# A nanobody against a bacterial RelE family protein

The target was a bacterial protein from a RelE family toxin-antitoxin system. Its binding site lay mainly on helices, bordered by a strand and a loop, and offered a hydrophobic patch beside a group of acidic side chains.

Target sequence: MNKDYEIHYLPLFQDDLMKTVYYISNILENPDAALKLVDDVEKVILKRSQNPLSFEPFRSKHKRKHSYYRIYIRNYVIFYVVIGNVMEVRRFLYNKRDISEYL

Starting nanobody (VHH) sequence: QVQLVETGGGLVQPGGSLRLSCTASGFLFGFSEMNWVRQAPGKGLEWLSSISDDGSTTLYADSVKGRFTISRDNAKNTLYLQMNSLQPDDTAVYFCAKSRPLGPLGDYQYWGQGTQVTVSS

The predicted pose of the binder on its target:
């Protein structure tokens, strides 16, 4: 069954993305690269929304009401959940190497 | 799925006012330059107004400057056009449209279905 998913962007995701956009545009003085990043982020989210449940969920030690899913883009990761027919985009984070401190 | 949905059109007498709304979903509205564009019967598209992503910069075509006001509410993902002193020449279908980032002027990435505005006695 094909399903059209609505995409909802949480304020926290938008705040996360704005921080990176501000850094690229204003600190690195490269506003064209910031615009390209926003466009690329939007495109990968729209593409994922066509089948947002077909990817392996993020494995978490914490019990959560909804499984988290990931989209990797450049050095970033986007986290989202699916609630009914809504793909709710929650975080935009730098792809950290936190676990590498034990490797 | 991307959607832009215009509302608020209708029939109004000359000299009247209307406020159009455009509700956005599916794309990063708060990071996007947004536009109002209209198409009069039998004519091409006419750009009316643009607003920057944060609302700090607005631009208007000479034909509507002083009569129309563009605004946005990013918390509601909504674009507005306040239209005052409407005349029969303003009769058209009104569209909201998202600019293509880094694209040429008049290159719009997403469009609404439009809302009809008719100015007639």
């Amino acid at each position: 069954m094909n399903k059209d998913y609505e995409i909802h962007y949480l304020p926290l995701f938008q705040d996360d993305l704005m921080k990176t956009v501000y850094y690229i545009s204003n600190i690195l003085e490269n506003p064209d690269a910031a615009l390209k990043l926003v466009d690329d982020v939007e495109k990968v989210i729209l593409k994922r929304s066509q089948n947002p449940l077909s990817f392996e969920p993020f494995r978490s030690k914490h019990k959560r009401k909804h499984s988290y899913y990931r989209i990797y883009i450049r050095n970033y990761v986007i986290f989202y959940v699916v609630i009914g027919n809504v793909m709710e985009v929650r975080r935009f984070l730098y792809n950290k190497r936190d676990i590498s401190e034990y490797l | 799925q991307v959607q832009l949905v215009e509302t608020g059109g209708g029939l109004v007498q000359p000299g009247g006012s209307l406020r159009l709304s455009c509700t956005a979903s599916g794309f990063l509205f708060g990071f996007s330059e947004m536009n109002w564009v209209r198409q009069a019967p039998g004519k091409g598209l006419e750009w009316l107004s643009s607003i920057s992503d944060d609302g700090s910069t607005t631009l208007y075509a000479d034909s509507v400057k002083g009569r129309f006001t563009i605004s946005r509410d990013n918390a509601k993902n909504t674009l507005y056009l306040q239209m005052n002193s409407l005349q029969p020449d303003d009769t058209a279908v009104y569209f909201c449209a998202k600019s293509r980032p880094l694209g040429p002027l008049g290159d719009y990435q997403y469009w609404g279905q439009g809302t009809q505005v008719t100015v007639s006695s």

Residues are numbered sequentially along each chain, without an antibody scheme. Of the binder's complementarity-determining regions (CDRs), CDR1 initially spanned the target's Tyr9, Glu42 and hydrophobic patch (Leu17, Met18, Val21 and Val38), while CDR3 lay along the helix bearing target Asp32, Leu35, Asp39 and Glu42. In the binder's framework, Gln1 formed a backbone hydrogen bond with target Tyr5, and Val2 touched target Leu46.

All structures and binding effects were predicted by computer, not measured. In each trial, a script made replacements in the best binder so far, called the parent.

## CDR1 and the base of CDR3

Trial 1 changed phenylalanine 27 to methionine and phenylalanine 31 to glycine. Phe27 had rested against target Glu42, and Phe31 had covered the hydrophobic patch. In the prediction, the pair appeared to compromise binding severely. No reliable pose emerged for the variant. Glycine probably left the patch uncovered, although the effects of the two replacements could not be separated.

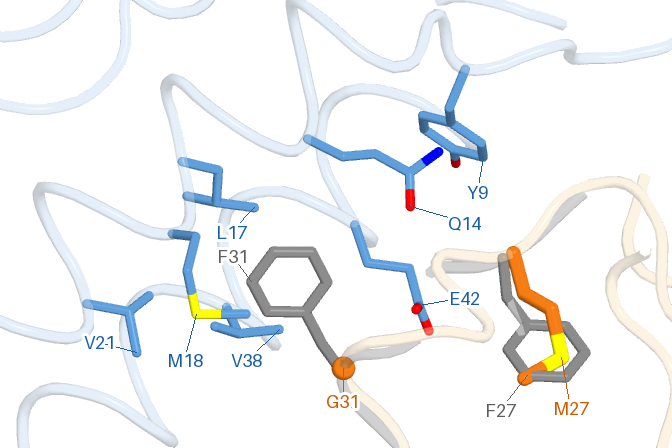
Phenylalanine 31 to glycine and phenylalanine 27 to methionine, overlaid on the parent's pose near target Leu17, Met18 and Glu42, with old side chains gray, new ones orange and target residues blue. Throughout, dashed lines are the polar contacts of just the one model drawn; some don't hold up in repeat predictions, and the text doesn't count them.

Trial 2 changed phenylalanine 27 to serine and phenylalanine 31 to alanine, at the same contacts with target Glu42 and the patch. The computed effect on binding was strongly unfavorable. The binder's placement was again uncertain. Such short side chains presumably could not supply the packing surface of the aromatic rings.

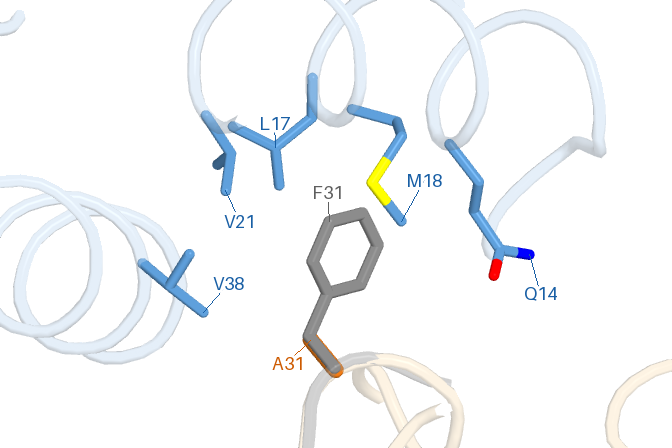
Phenylalanine 31 to alanine, overlaid on the parent's pose beside target Leu17, Met18, Val21 and Val38.

Trial 3 changed lysine 98 to arginine at the base of CDR3, where the lysine had only grazed target Glu42. The parent was predicted to remain the better binder. Arg98 formed a salt bridge with Glu42, and binder Leu102 reached target Lys36, but binder Phe27 and Tyr110 lost their contacts with Glu42. The new ion pair may have displaced interactions worth more than itself.

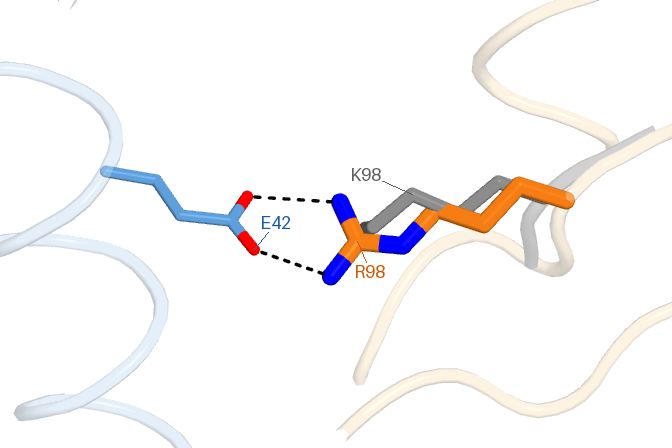
Lysine 98 to arginine, beside target Glu42.

## CDR1 between strand and helices

Trial 4 changed leucine 28 to tyrosine. Leu28 had packed against target Tyr9 and Glu42, with a hydrogen bond from its backbone to the latter. The variant was modelled as binding far worse, and it had no dependable pose. A long, rigid phenol may not have fitted the space that held leucine.

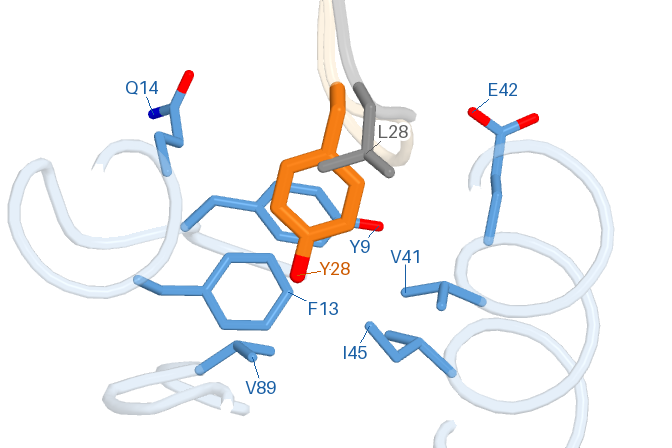
Leucine 28 to tyrosine, overlaid on the parent's pose among target Tyr9, Phe13, Val41 and Glu42.

Trial 5 changed leucine 28 to lysine and leucine 102 to lysine. The former had touched target Tyr9 and Glu42, and the latter, in CDR3, target Asp32 and Leu35. Predicted binding showed a large loss relative to the parent. The complex could not be modelled with confidence. Burying a charge at position 28 was a plausible cost, though this trial did not isolate it.

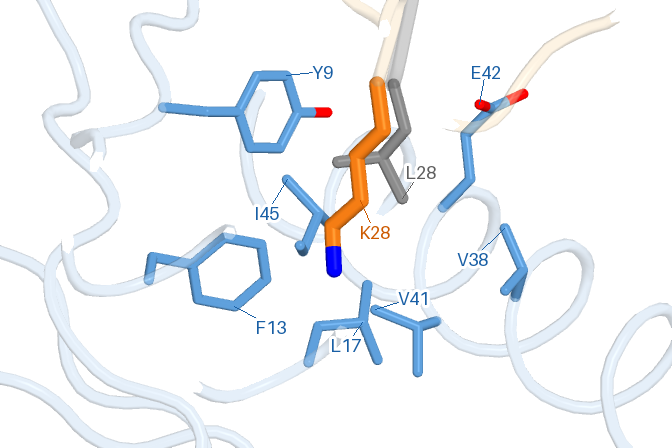
Leucine 28 to lysine, overlaid on the parent's pose among target Tyr9, Phe13, Leu17 and Glu42.

Trial 6 changed phenylalanine 31 to tryptophan, over the target's hydrophobic patch. By calculation, the replacement appeared to weaken binding greatly, and it left the pose unresolved. Aromatic character alone was apparently insufficient, perhaps because the larger indole could not lie where the phenyl ring had.

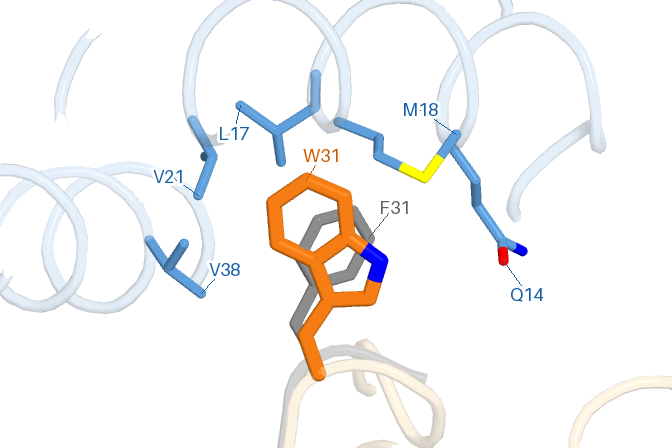
Phenylalanine 31 to tryptophan, beside target Leu17, Met18, Val21 and Val38.

Trial 7 changed leucine 28 to phenylalanine, at the contact with target Tyr9 and Glu42. The predicted effect was highly unfavorable for binding. No trustworthy contacts could be assigned. Since phenylalanine fared poorly too, the earlier difficulty with tyrosine probably lay in the ring's bulk or flatness more than in its hydroxyl.

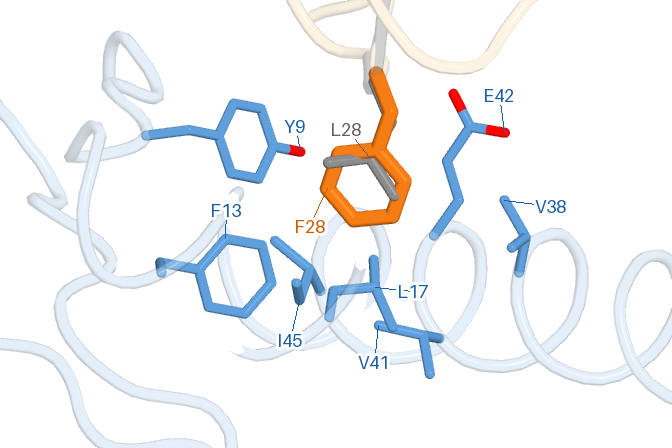
Leucine 28 to phenylalanine, among target Tyr9, Phe13, Val41 and Glu42.

## CDR3, the acidic helix and the periphery

Trial 8 changed leucine 102 to arginine, where the leucine had lain against target Asp32 and Leu35. The variant was expected to roughly match the parent as a binder, and the parent was kept. Arg102 still touched Leu35 but no longer Asp32, and its charge came near that of target Lys36. Its aliphatic stem may have stood in for leucine, with little net cost from the repulsion.

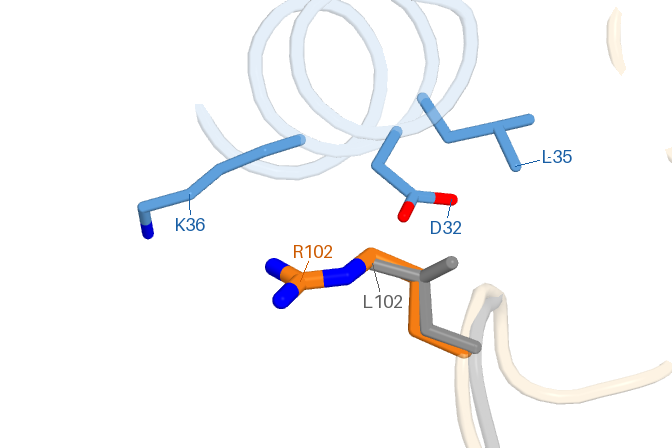
Leucine 102 to arginine, beside target Asp32, Leu35 and Lys36.

Trial 9 changed tyrosine 110 to histidine. The tyrosine had formed a hydrogen bond with target Glu42. The variant was predicted to bind worse, and its position on the target was uncertain. Histidine can also donate a hydrogen bond, but its shorter side chain may have reached Glu42 poorly or supported the loop less well.

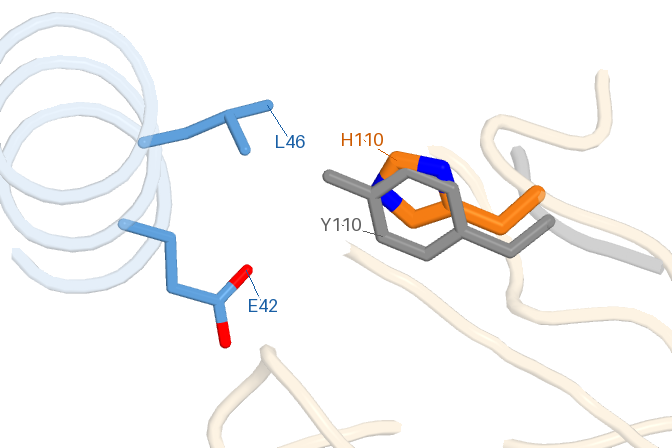
Tyrosine 110 to histidine, near target Glu42 and Leu46.

Trial 10 changed serine 56 to aspartate in CDR2 and proline 104 to valine in CDR3. Neither original residue had touched the target consistently. The computed result was a loss of binding relative to the parent. No clear pose was found, and the contacts did not explain the loss. Added negative charge or a loosened CDR3 could have acted indirectly.

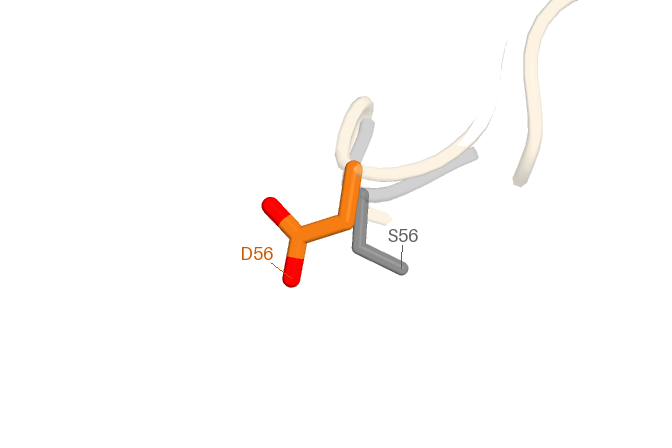
Serine 56 to aspartate, with no target residue close enough to be drawn.

## Along the CDR1 loop

Trial 11 changed leucine 28 to asparagine, again beside target Tyr9 and Glu42. In the model, this appeared to compromise binding badly, with no settled arrangement of the complex. Asparagine is close to leucine in size but polar. Together with the aromatic replacements, it suggested that the position needed both hydrophobicity and a leucine-like shape.

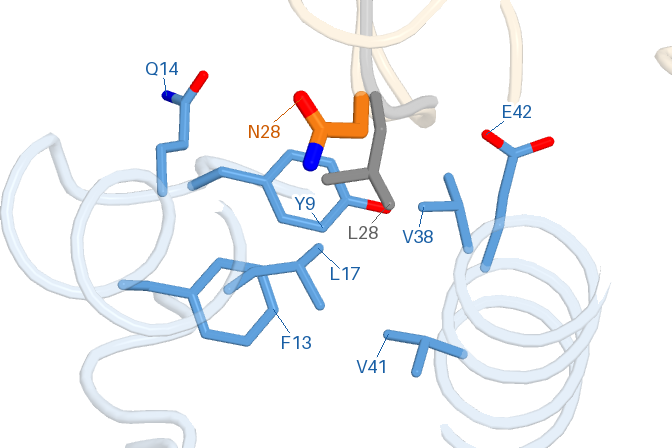
Leucine 28 to asparagine, overlaid on the parent's pose among target Tyr9, Phe13, Val38 and Glu42.

Trial 12 changed phenylalanine 27 to lysine, where the ring had leaned on target Glu42. The calculated effect on binding was very unfavorable. The variant could not be placed reliably, despite offering a positive charge near an acid. The ring may have helped to shape CDR1, a role that methionine and serine might also have filled poorly.

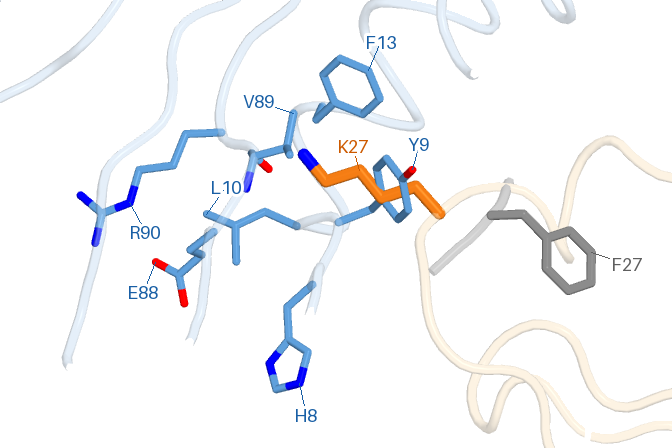
Phenylalanine 27 to lysine, overlaid on the parent's pose near target His8, Tyr9, Leu10 and Phe13.

Trial 13 changed glycine 30 to valine, at a position with no lasting target contact. The variant was predicted to outperform the parent as a binder, and it became the new parent. Val30 packed against target Gln14, probably extending the interface onto a surface that glycine could not reach.

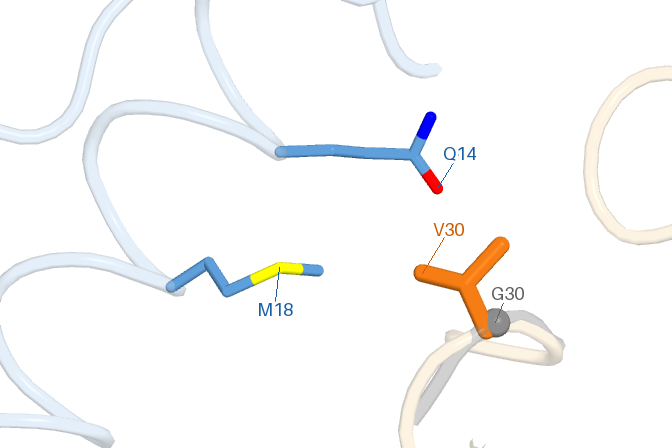
Glycine 30 to valine, beside target Gln14 and Met18.

## CDR3 near target Asp39

Trial 14 changed glutamine 109 to glycine and tyrosine 110 to isoleucine. Gln109 had brushed target Asp39 and Glu42, and Tyr110 had hydrogen-bonded to Glu42. The variant was computed to bind much worse and gave no convincing pose. Isoleucine's side chain cannot form that bond, and glycine may have made the loop too flexible, so either could have contributed.

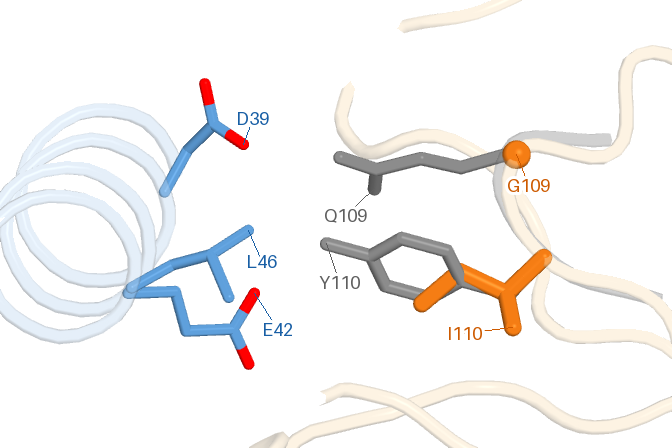
Tyrosine 110 to isoleucine and glutamine 109 to glycine, near target Asp39, Glu42 and Leu46.

Trial 15 changed proline 101 to arginine. In this parent, the proline had rested on target Leu35 and Asp39. Predicted binding showed a gain, and Arg101 was carried forward with Val30. Yet the arginine held no consistent contact, and binder Leu102 lost its packing against target Asp32 and Leu35, so the contacts did not account for the gain. A general attraction to the acidic helix was one possibility.

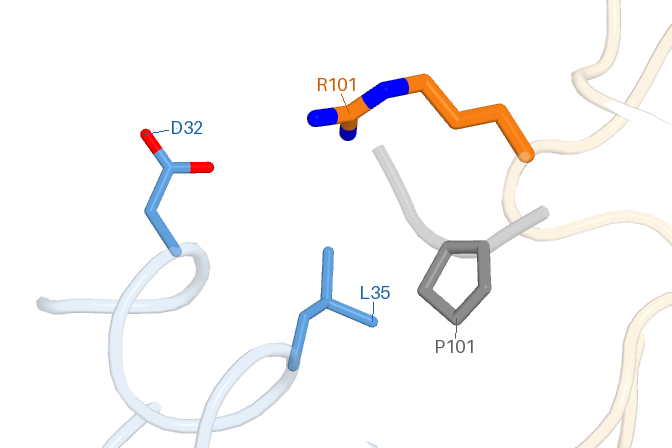
Proline 101 to arginine near target Asp32 and Leu35, with the old binder overlaid on the new pose.

## The strand edge and the helical face

Trial 16 changed glycine 26 to tyrosine and phenylalanine 31 to leucine. The Gly26 backbone had hydrogen-bonded to target Tyr9, and Phe31 had touched target Leu17, Met18 and Val38. According to the prediction, the pair sharply weakened binding. The pose was indeterminate. Leucine may have covered the patch inadequately, or tyrosine may have crowded the strand.

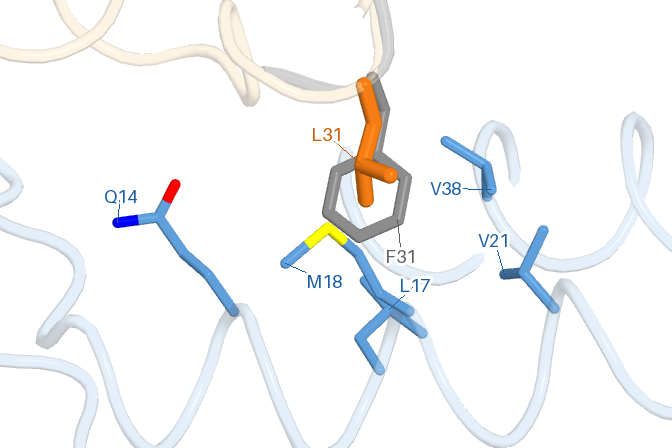
Phenylalanine 31 to leucine, beside target Leu17, Met18, Val21 and Val38.

Trial 17 changed glycine 26 to leucine and valine 30 to histidine. Gly26 had made its backbone bond to target Tyr9, and Val30 had touched target Gln14. The modelled effect was favorable for binding, and both replacements entered the parent.

Leu26 kept the backbone bond and added packing against target Ile7, while His30 both touched Gln14 and hydrogen-bonded to it. Binder Arg101 now lay against target Leu35, Val38 and Asp39. Binder Val2 lost its contact with target Leu46, as did binder Tyr110 with target Glu42. The additions seemingly outweighed the losses, but neither replacement could be credited alone.

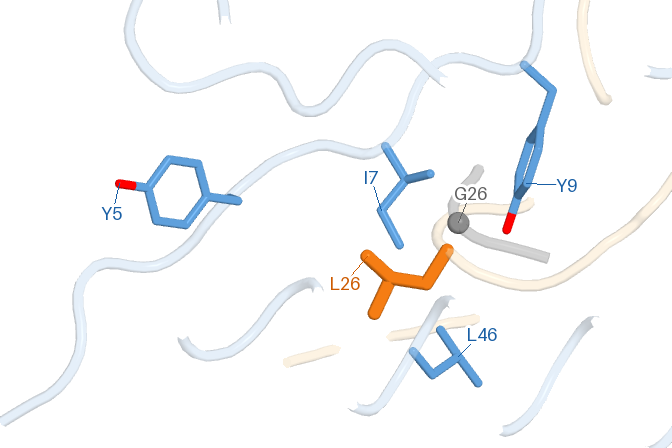
Glycine 26 to leucine, among target Tyr5, Ile7, Tyr9 and Leu46.

Trial 18 changed leucine 26 to glycine and arginine 101 to proline, restoring the starting residues there. Leu26 had contacted target Ile7 and Tyr9. Arg101, besides packing along the helix, had formed salt bridges with target Asp39 and Glu42 in the parent's model. The parent was predicted to be by far the better binder.

Gly26 kept only the backbone bond, Pro101 touched only Asp39, and binder Leu102 parted from target Lys36. The earlier contacts of binder Val2 and Tyr110 returned but apparently could not compensate. This supported the joint value of Leu26 and Arg101 without dividing it between them.

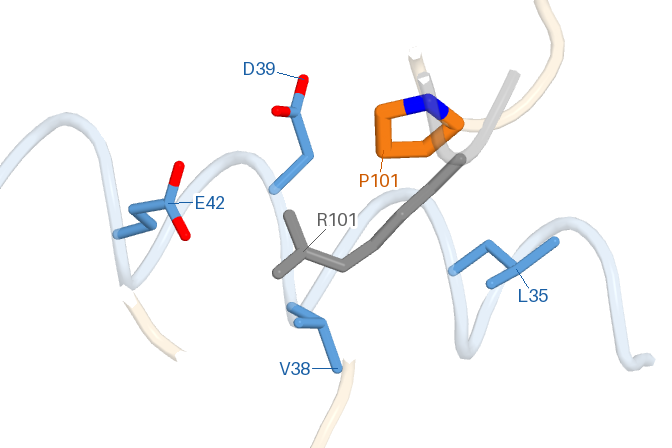
Arginine 101 to proline, beside target Leu35, Val38, Asp39 and Glu42.

Trial 19 changed phenylalanine 31 to threonine, where the ring had touched target Gln14, Leu17, Met18 and Val38. The variant was expected to bind far worse, and no secure pose was obtained. Threonine was probably too small and polar for this largely hydrophobic surface.

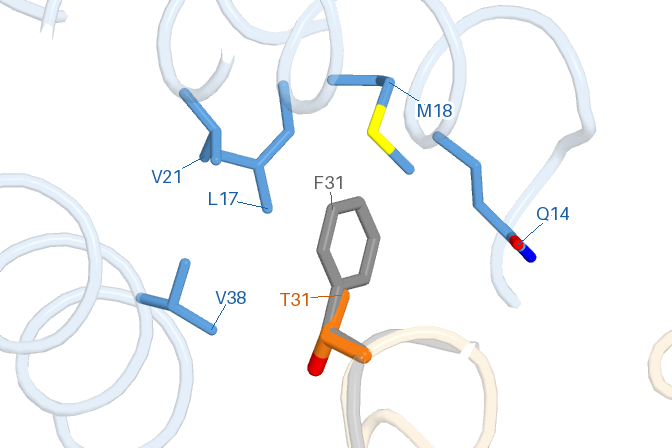
Phenylalanine 31 to threonine, overlaid on the parent's pose beside target Gln14, Leu17, Met18 and Val38.

## The interface as a whole

The best design came from trial 17. It differed from the start by glycine 26 to leucine, glycine 30 to histidine (by way of valine) and proline 101 to arginine. It was predicted to bind far better than the starting nanobody, and its interface was modelled with confidence.

Final sequence: QVQLVETGGGLVQPGGSLRLSCTASLFLFHFSEMNWVRQAPGKGLEWLSSISDDGSTTLYADSVKGRFTISRDNAKNTLYLQMNSLQPDDTAVYFCAKSRRLGPLGDYQYWGQGTQVTVSS

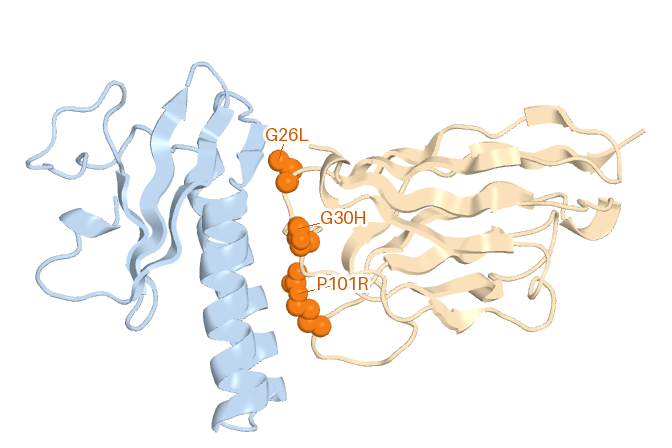
The whole final complex, with the target pale blue, the binder pale orange and the side chains that differ from the start as orange spheres.

The predictions favored a hydrophobic CDR1 core of Phe27 against target Glu42, Leu28 against target Tyr9 and Glu42, and Phe31 on the patch around target Leu17, Met18 and Val38. Single replacements argued against lysine at position 27, aromatic rings or a polar amide at 28, and either a larger ring or a small polar side chain at 31.

Around that core, the predictions favored side chains in place of glycine: valine at binder position 30 against target Gln14 or, better, histidine there together with Leu26 against target Ile7. In CDR3 they favored arginine at 101, whose stem and charge could suit both the nonpolar and acidic parts of the target helix, while position 102 accepted leucine or arginine. They also favored retaining binder Lys98 and Tyr110, although the tyrosine's hydrogen bond was absent from the final model. Overall, the predictions favored adding contacts at the rim, while avoiding changes to the CDR1 core and new salt bridges that displace existing contacts with target Glu42.